A tryptophan sits on a surface loop of bacterial thioredoxin, just ahead of the active-site cysteines, and its broad ring was the landmark of the site addressed by this nanobody. Nothing was measured in a lab: every structure was a computed prediction, and every effect was judged from the modelled interface.

Target sequence: MGSSHVIEVNDLNFAQEVLQTDTPVLVDFSASWCAPCKRLAPIVDEIAAETAGEVKVVKLDVDASPEAAQRFGIRGLPTVVAFQKGEPVGRHVGLTNKKTLLALLGR

Starting nanobody: QVQLVESGGGLVRPGGSLRLSCAASGSILYLPRMGWYRQAPGKQRELVARIIGGRIKNYADSVKGRFTISRDNAKNAVYLQMNSLKPEDTAVYYCNAAEEGYDARLYWGQGTQVTVSS

Predicted starting complex, target first:
């Protein structure tokens, strides 16, 4: 669970929320049992709050929504993928910091 | 690397039972999460059951009371006992597991077909 600024998505709305927007999107591929995912969550929350209105930050539970994870080759958690205009433009696998995640979008 | 191999699929009449097995092999330290997904023709893959550690078990609503997940830690195996099978349970069933580690690596099996028909 993220802050009120992090939007939860699933396989039913992934295309609408992530792929069919001009807003840059950070997708946090995660799971409730994933310890490093829990440690990354507050960093993702901070990014969502700091970039509100400029970047859409979403979270996807790979247990509940395996299709998006398979489509984008997610083989380890957490994985953050940056999208611009429906295309993946960067990714990071594993626990990391705010600077690294913002850099996926050129920031 | 961890490899997952499913077995136990097949053709069964409505009301019958099957037991799926998934054995993990390779360099394995610990698999804190193991589970089963299924995908019917024309449908999205869905979580059927998962076991976290040895104690936490979660099931899809459509299978509660009919399916039971269990694991054998000594064999690094997970099982799905499927009772009171219905035609709607027809699908390819996939084993899935997560390795404990810094990036919680995910593994998928190749799948085993379950067909429930008259």
């Amino acid at each position: 669970m993220g802050s009120s600024h992090v939007i939860e998505v699933n396989d039913l709305n992934f295309a609408q929320e992530v792929l069919q927007t001009d807003t840059p999107v950070l997708v946090d591929f995660s799971a409730s049992w994933c310890a490093p995912c829990k440690r990354l969550a507050p960093i993702v929350d901070e990014i969502a709050a700091e970039t509100a209105g400029e970047v859409k930050v979403v979270k996807l539970d790979v247990d509940a929504s395996p299709e998006a994870a398979q489509r984008f080759g997610i083989r380890g958690l957490p994985t953050v993928v940056a999208f611009q205009k429906g295309e993946p433009v960067g990714r990071h696998v594993g626990l990391t910091n705010k600077k690294t995640l913002l850099a996926l979008l050129g920031r | 690397q961890v490899q997952l191999v499913e077995s136990g699929g097949g053709l069964v009449r409505p009301g019958g039972s099957l037991r799926l097995s998934c054995a993990a092999s390779g360099s394995i330290l610990y698999l804190p999460r193991m589970g089963w997904y299924r995908q019917a023709p024309g449908k999205q893959r869905e979580l059927v059951a998962r076991i976290i550690g040895g104690r936490i078990k979660n099931y899809a609503d459509s299978v509660k009371g009919r399916f039971t997940i269990s694991r054998d830690n000594a064999k690094n195996a997970v099982y799905l006992q499927m009772n009171s099978l219905k035609p709607e349970d027809t699908a390819v069933y996939y084993c899935n597991a997560a390795e404990e580690g810094y990036d919680a690596r995910l593994y998928w099996g190749q799948g085993t077909q379950v067909t429930v028909s008259s």

Numbering runs sequentially along each chain and follows no antibody scheme. In the starting model, the binder's R33, I52, A98, A104 and L106 surrounded that tryptophan, target W33. The binder's R33 and R50 formed salt bridges with target D63, which also hydrogen-bonded to binder Y37. CDR3 paired its backbone with that of target R75 and L77, while framework residues met the target helix bearing P66, E67 and Q70. Each mutant was built on the current lead and compared with it, and all edits were in the binder.

Incorporating I to N at position 52 was predicted to reduce affinity sharply. This CDR2 isoleucine had rested against target W33, and the mutant could not be placed reliably on the target. A polar amide was probably a poor substitute for hydrocarbon beside the ring.

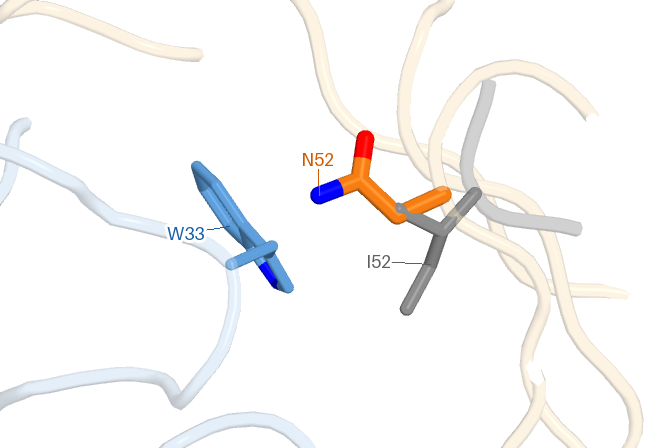
I to N at position 52 beside target W33, with the old side chain gray, the new one orange and the target's residues blue. Here and below, any dashes link polar atoms that lie close in one sampled model; the description keeps to bonds found in a majority of the models.

The mutant with R to W at position 33 and Y to D at position 102 had far lower predicted affinity than the current lead. In CDR1, R33 had both touched target W33 and paired with target D63, while Y102 in CDR3 had contacted target L95. No dependable complex emerged. Losing the positive charge beside D63 was a plausible cause, though neither edit was isolated.

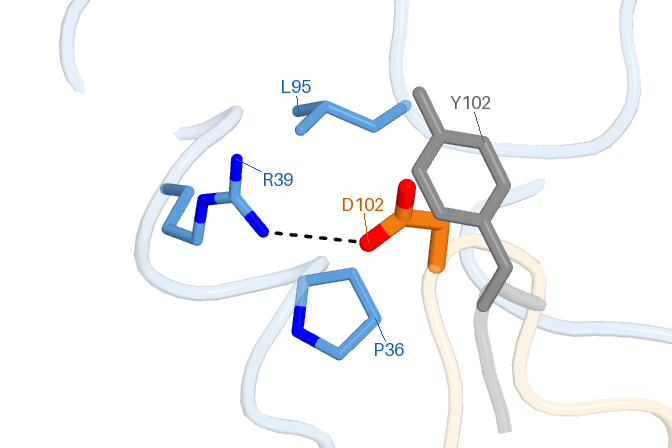
Y to D at position 102, with target P36, R39 and L95.

The computed effect of A to K at position 98 with Y to M at position 102 was strongly unfavorable for binding. The small A98 in CDR3 had sat directly against target W33, where a long, charged lysine may have found no room. The mutant's placement was too uncertain to confirm this.

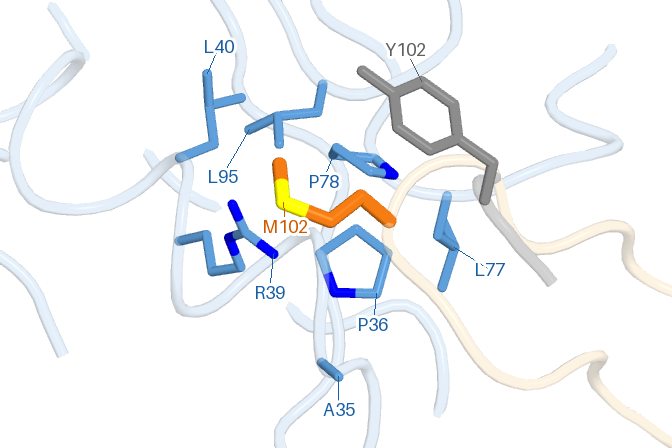
Y to M at position 102, superimposed on the earlier design's pose near target P36, R39 and L95.

There was reason to expect that R to N at position 33 with A to W at position 98 made binding much weaker. Both original residues had touched target W33, and the mutant found no convincing fit. Asparagine could not keep the salt bridge to target D63, and a bulky tryptophan may have crowded the target's own ring.

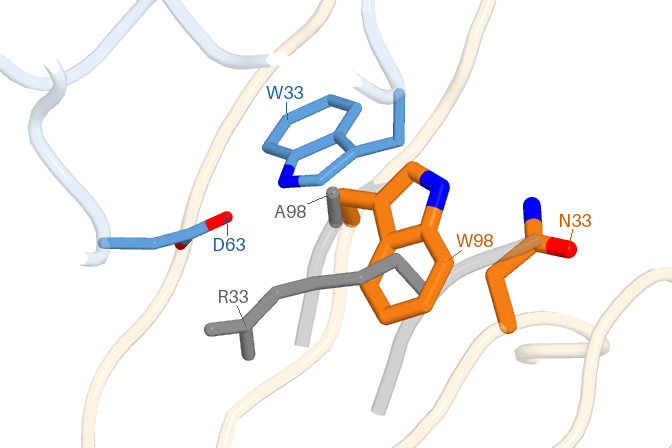
A to W at position 98 and R to N at position 33, with target W33 and D63.

Incorporating R to G at position 33 and D to L at position 103 was predicted to reduce affinity. Glycine removed the side chain that had reached target W33 and D63. Binder D103 had bonded to target L77 through its backbone, which leucine could in principle also do, so suspicion fell on position 33, although no reliable structure was available to check.

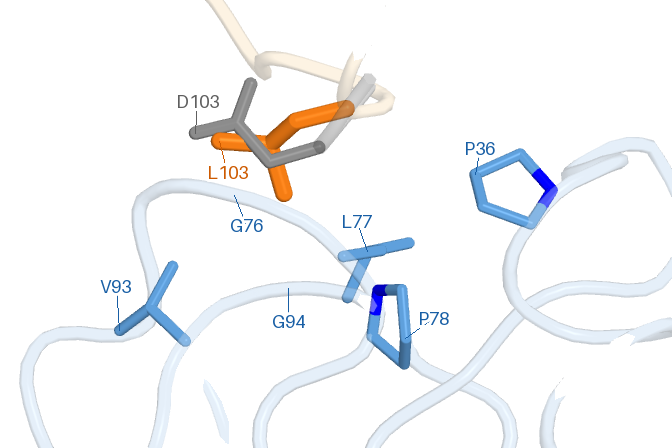
D to L at position 103, among target P36, G76, L77 and V93.

With R to W at position 33 and D to T at position 103, modelled affinity fell far below that of the current lead. The new contacts could not be established. Every mutant so far that had taken the positive charge from position 33 had lost ground, whatever its other edit, which suggested that the pairing with target D63 mattered.

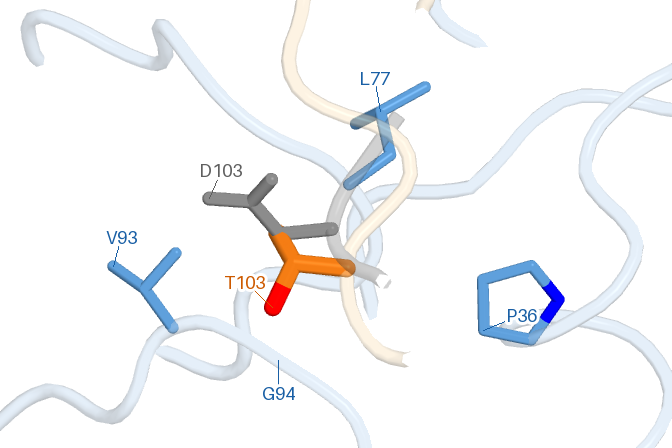
D to T at position 103, with target P36, L77, V93 and G94.

Combining G to N at position 101 with L to K at position 106 was computed to be highly unfavorable for binding. In CDR3, G101 had made no lasting contact, whereas L106 had nestled among target W33, R75 and L77. The mutant's position was unresolved, but a charge in that largely greasy recess, next to an arginine, was likely costly.

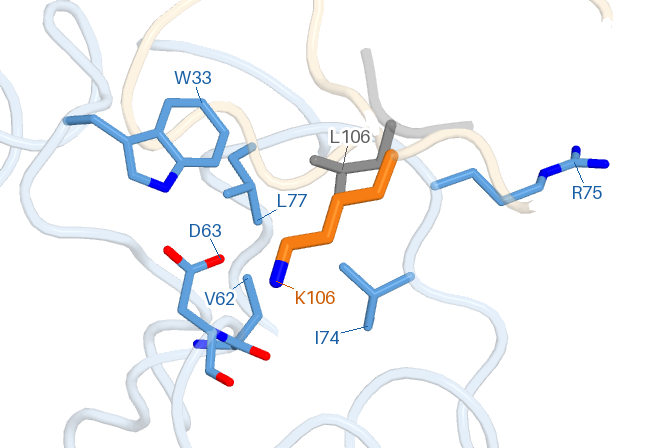
L to K at position 106, superimposed on the earlier design's pose near target W33, R75 and L77.

Weaker binding was expected from G to Q at position 101 with L to F at position 106. Again there was no trustworthy arrangement to inspect. Phenylalanine was still hydrophobic, but its flat ring may have fitted poorly between target W33 and L77. Replacing glycine could also have restricted the loop.

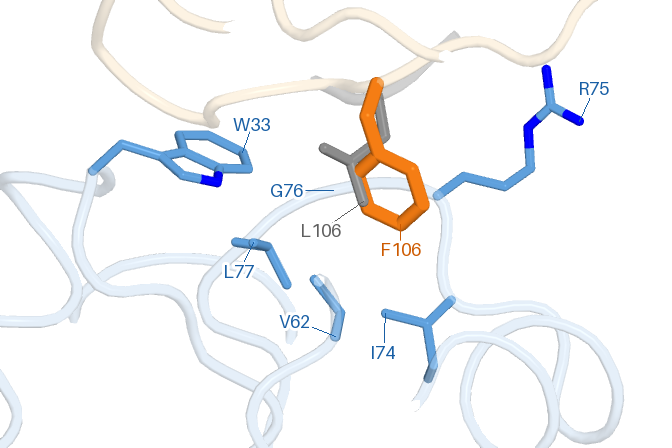
L to F at position 106, with target W33, I74, R75 and L77.

Incorporating Y to M at position 102 alone was predicted to boost affinity, and this mutant became the current lead. Tyrosine had packed against target L95 and hydrogen-bonded to its backbone. Methionine only grazed target P36, and binder Y37 lost its bond to the side chain of target D63, so the contacts did not explain the gain. The result did, however, point to lysine at position 98 as the problem in the earlier pair containing this edit.

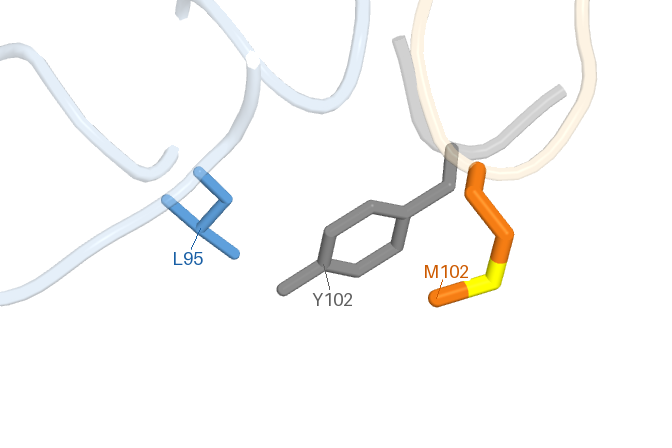
Y to M at position 102, with target L95.

The mutant carrying R to K at position 33 and D to Y at position 103 had far higher predicted affinity, and both edits were carried forward. Lysine preserved the contact with target W33 and the salt bridge to target D63. In the current lead, D103 had only skimmed the surface, whereas tyrosine lay against target G76 and V93, plausibly giving that nonpolar patch better cover. Elsewhere, binder Y37 regained its bond to target D63, binder Q44 gained one to target E67, and binder W108 left target P66. Neither edit could take sole credit.

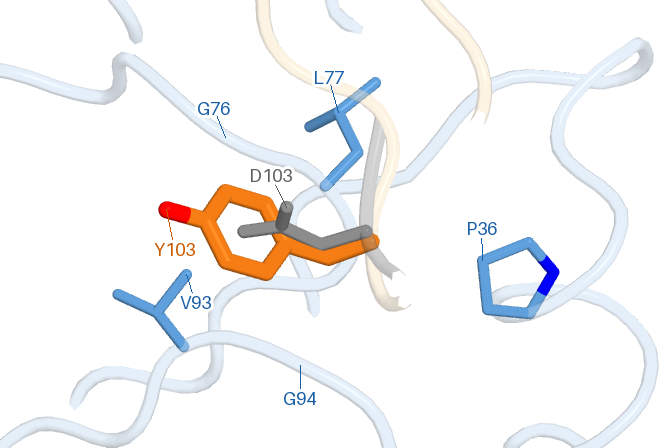
D to Y at position 103, with target P36, G76, L77, V93 and G94.

The modelled effect of K to Y at position 33 with Y to F at position 103 was strongly unfavorable for binding. No credible complex was obtained. Phenylalanine kept the ring that had covered target G76 and V93, but tyrosine could not form a salt bridge with target D63. The lost charge seemed the likelier cause, although the missing hydroxyl at position 103 may have contributed.

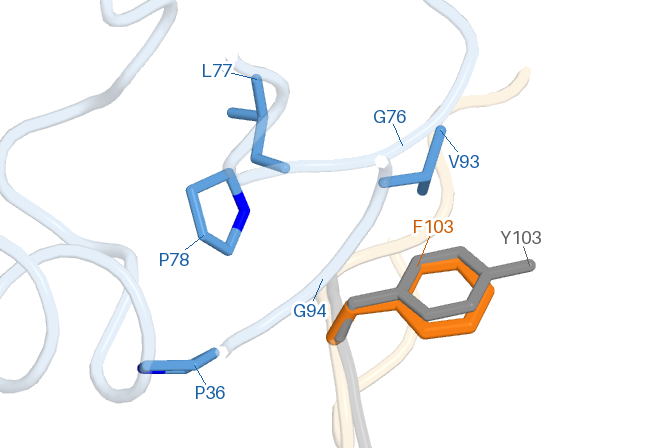
Y to F at position 103, near target G76, L77 and V93.

There was reason to expect much weaker binding from I to K at position 52 with R to S at position 105. Binder R105 in CDR3 had only brushed target R75 and G76, while I52 had leaned on target W33. The mutant could not be positioned with confidence. As with asparagine, a polar replacement at position 52 probably suited the ring poorly.

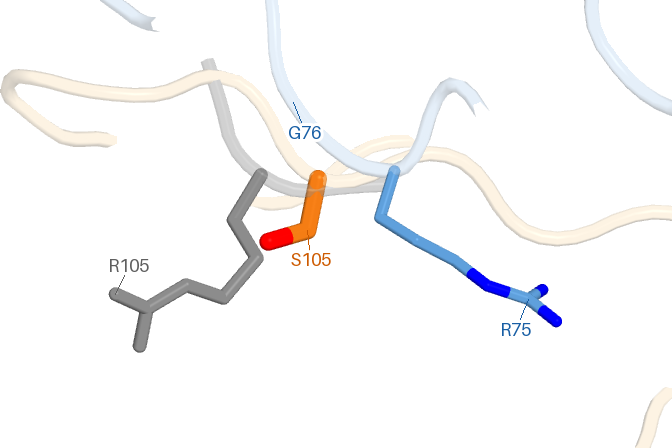
R to S at position 105, with target R75 and G76.

Incorporating I to V at position 52 was predicted to reduce affinity greatly. Valine still touched target W33, but binder Y37 lost its hydrogen bond to the backbone of target D63, and binder L47 came against that aspartate. Removing a single carbon apparently shifted how the nanobody sat, a reminder that a conservative edit can keep its own contact while disturbing others.

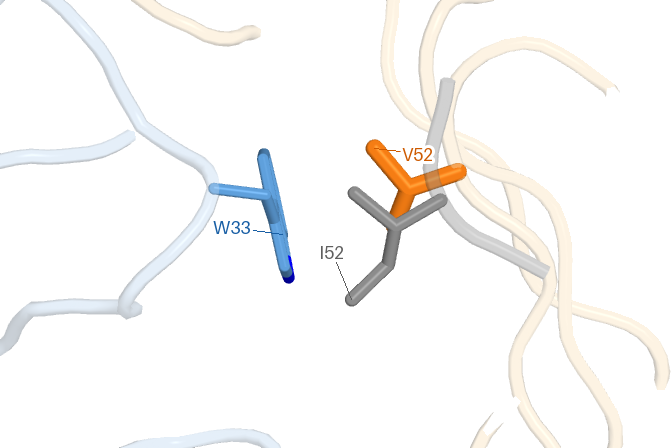
I to V at position 52, beside target W33.

With M to D at position 102 and R to T at position 105, predicted affinity was higher, and the mutant became the current lead. Before and after, position 102 made only glancing contact with target P36, as did position 105 with target R75 and G76. The contacts therefore offered no explanation, though a less positive CDR3 may have sat more comfortably near target R39 and R75.

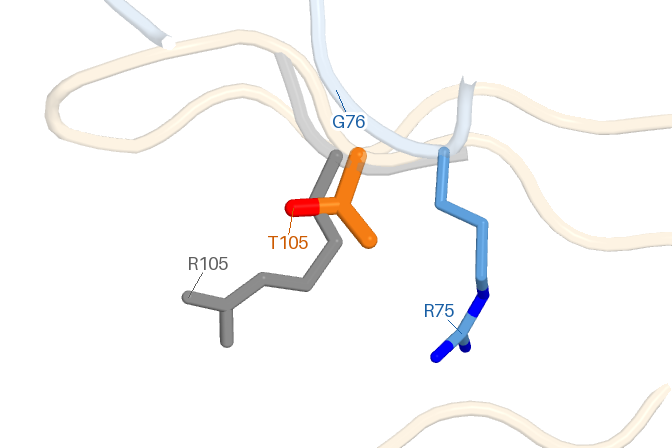
R to T at position 105, with target R75 and G76.

Pairing P to I at position 32 with G to D at position 54 was computed to be favorable for binding, and both edits joined the current lead. Isoleucine in CDR1 lay against target W33, as proline had, and position 54 in CDR2 made no persistent contact in either form. Better packing or altered loop shape could have helped, but the contacts did not settle which edit mattered.

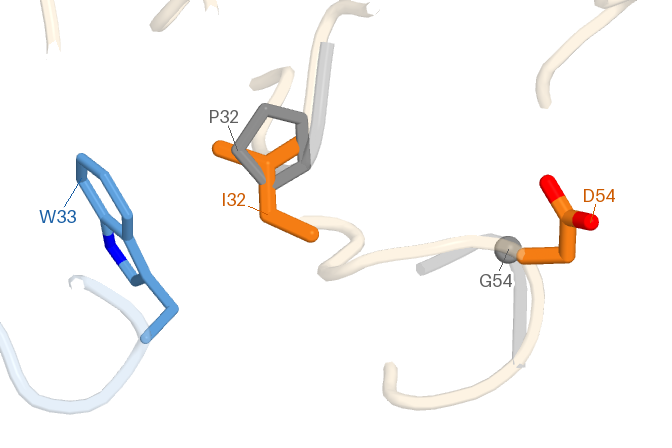
P to I at position 32 and G to D at position 54, with target W33.

Much weaker binding was expected from Y to E at position 103 with L to I at position 106. Glutamate still reached target V93 but no longer G76. Isoleucine kept the contacts with target R75 and L77, including the backbone bond, but lost target W33. Binder D102 gained a salt bridge to target R39, and binder A104 gained packing against target L77, yet these apparently could not make up for the surface left uncovered.

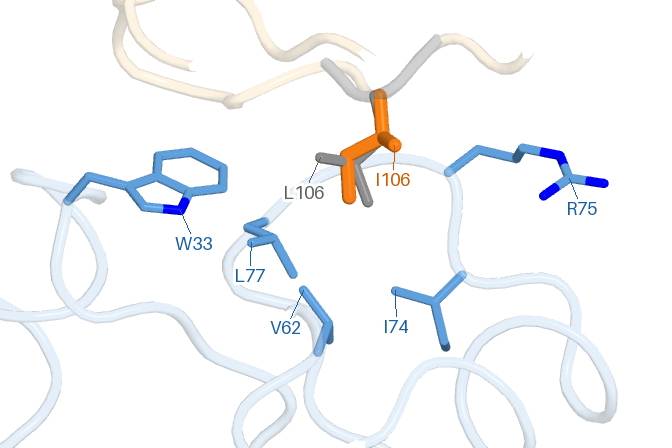
L to I at position 106, among target W33, I74, R75 and L77.

Incorporating A to F at position 104 and L to E at position 106 was predicted to cut affinity steeply. Both original CDR3 residues had touched target W33 while bonding to the target's backbone. The mutant had no well-defined placement. A large ring may have overfilled the alanine's space, and glutamate would have brought charge into a hydrophobic contact.

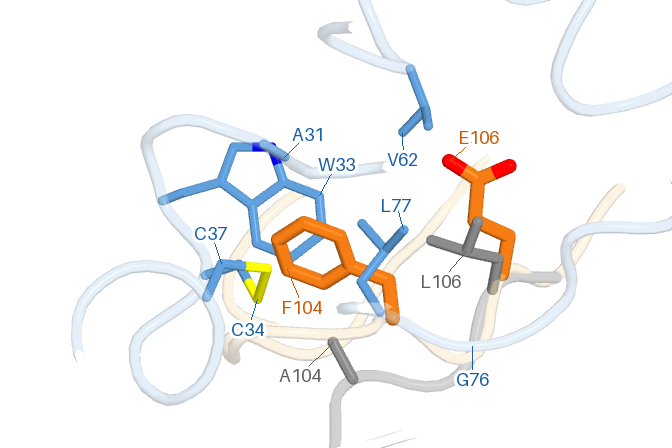
A to F at position 104 and L to E at position 106, superimposed on the earlier design's pose near target W33, C34 and L77.

The mutant with T to S at position 105 and L to D at position 106 had far lower computed affinity than the current lead. Its contacts were uncertain. Threonine had scarcely met target R75 and G76, so the more probable cause was exchanging leucine for a short, charged side chain beside target W33 and L77.

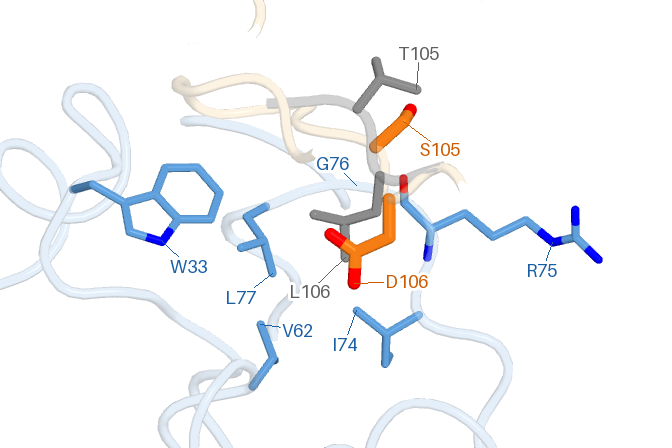
L to D at position 106 and T to S at position 105, superimposed on the earlier design's pose near target W33, R75, G76 and L77.

The predicted effect of D to W at position 102 with L to E at position 106 was highly unfavorable for binding. Binder D102 had been peripheral, lightly touching target P36, and the mutant yielded no reliable complex. The loss of leucine again seemed the likelier cause: despite the nearby target R75, no mutant with an acid at position 106 had fared well.

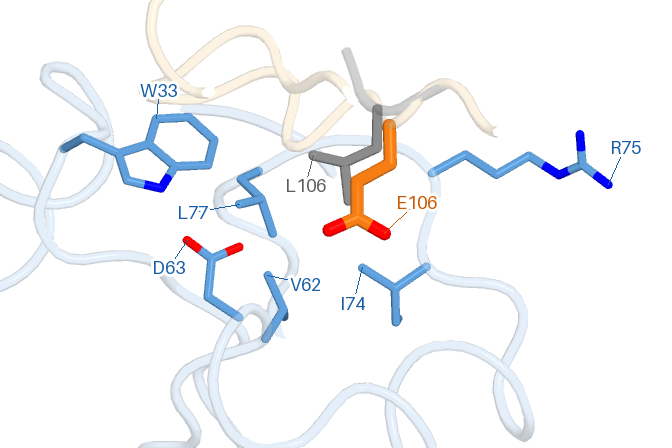
L to E at position 106, superimposed on the earlier design's pose near target W33, R75 and L77.

The best design overall carried P to I at position 32, R to K at position 33, G to D at position 54, Y to D at position 102, D to Y at position 103 and R to T at position 105. Its interface was modelled with confidence, and its predicted binding was far better than that of the starting nanobody.

Final sequence: QVQLVESGGGLVRPGGSLRLSCAASGSILYLIKMGWYRQAPGKQRELVARIIGDRIKNYADSVKGRFTISRDNAKNAVYLQMNSLKPEDTAVYYCNAAEEGDYATLYWGQGTQVTVSS

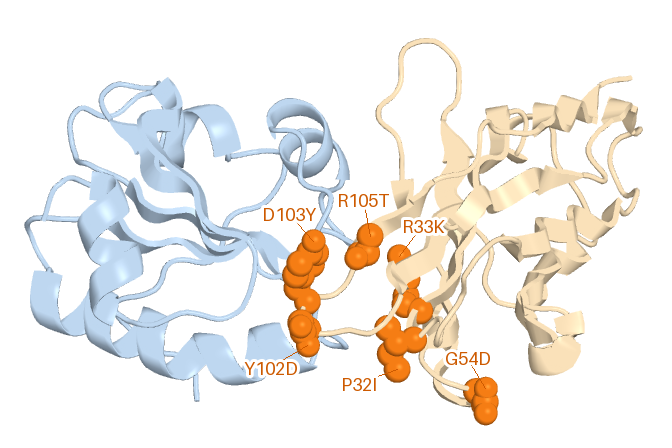
The whole final complex, with the target pale blue, the binder pale orange and the side chains that differ from the start as orange spheres.

Taken together, the predictions favored a binder that enclosed target W33 with closely fitting side chains: isoleucine at position 52, leucine at 106 and small alanines at 98 and 104, joined in the best design by isoleucine at 32. They favored a positive residue at position 33, which held target D63 together with binder R50 and Y37, and a tyrosine at 103 over target G76 and V93. The best design also kept backbone bonds from positions 104 and 106 to target L77 and R75, and framework contacts with target P66 and E67. Peripheral positions 54, 102 and 105 left room for change.

The predictions argued against removing the charge at position 33, adding bulk at 98 or 104, and putting polar or charged residues at 52 or 106, where even hydrophobic substitutes fared poorly. Because most edits came in pairs, these preferences remained inferences, with the most direct evidence at positions 52 and 102.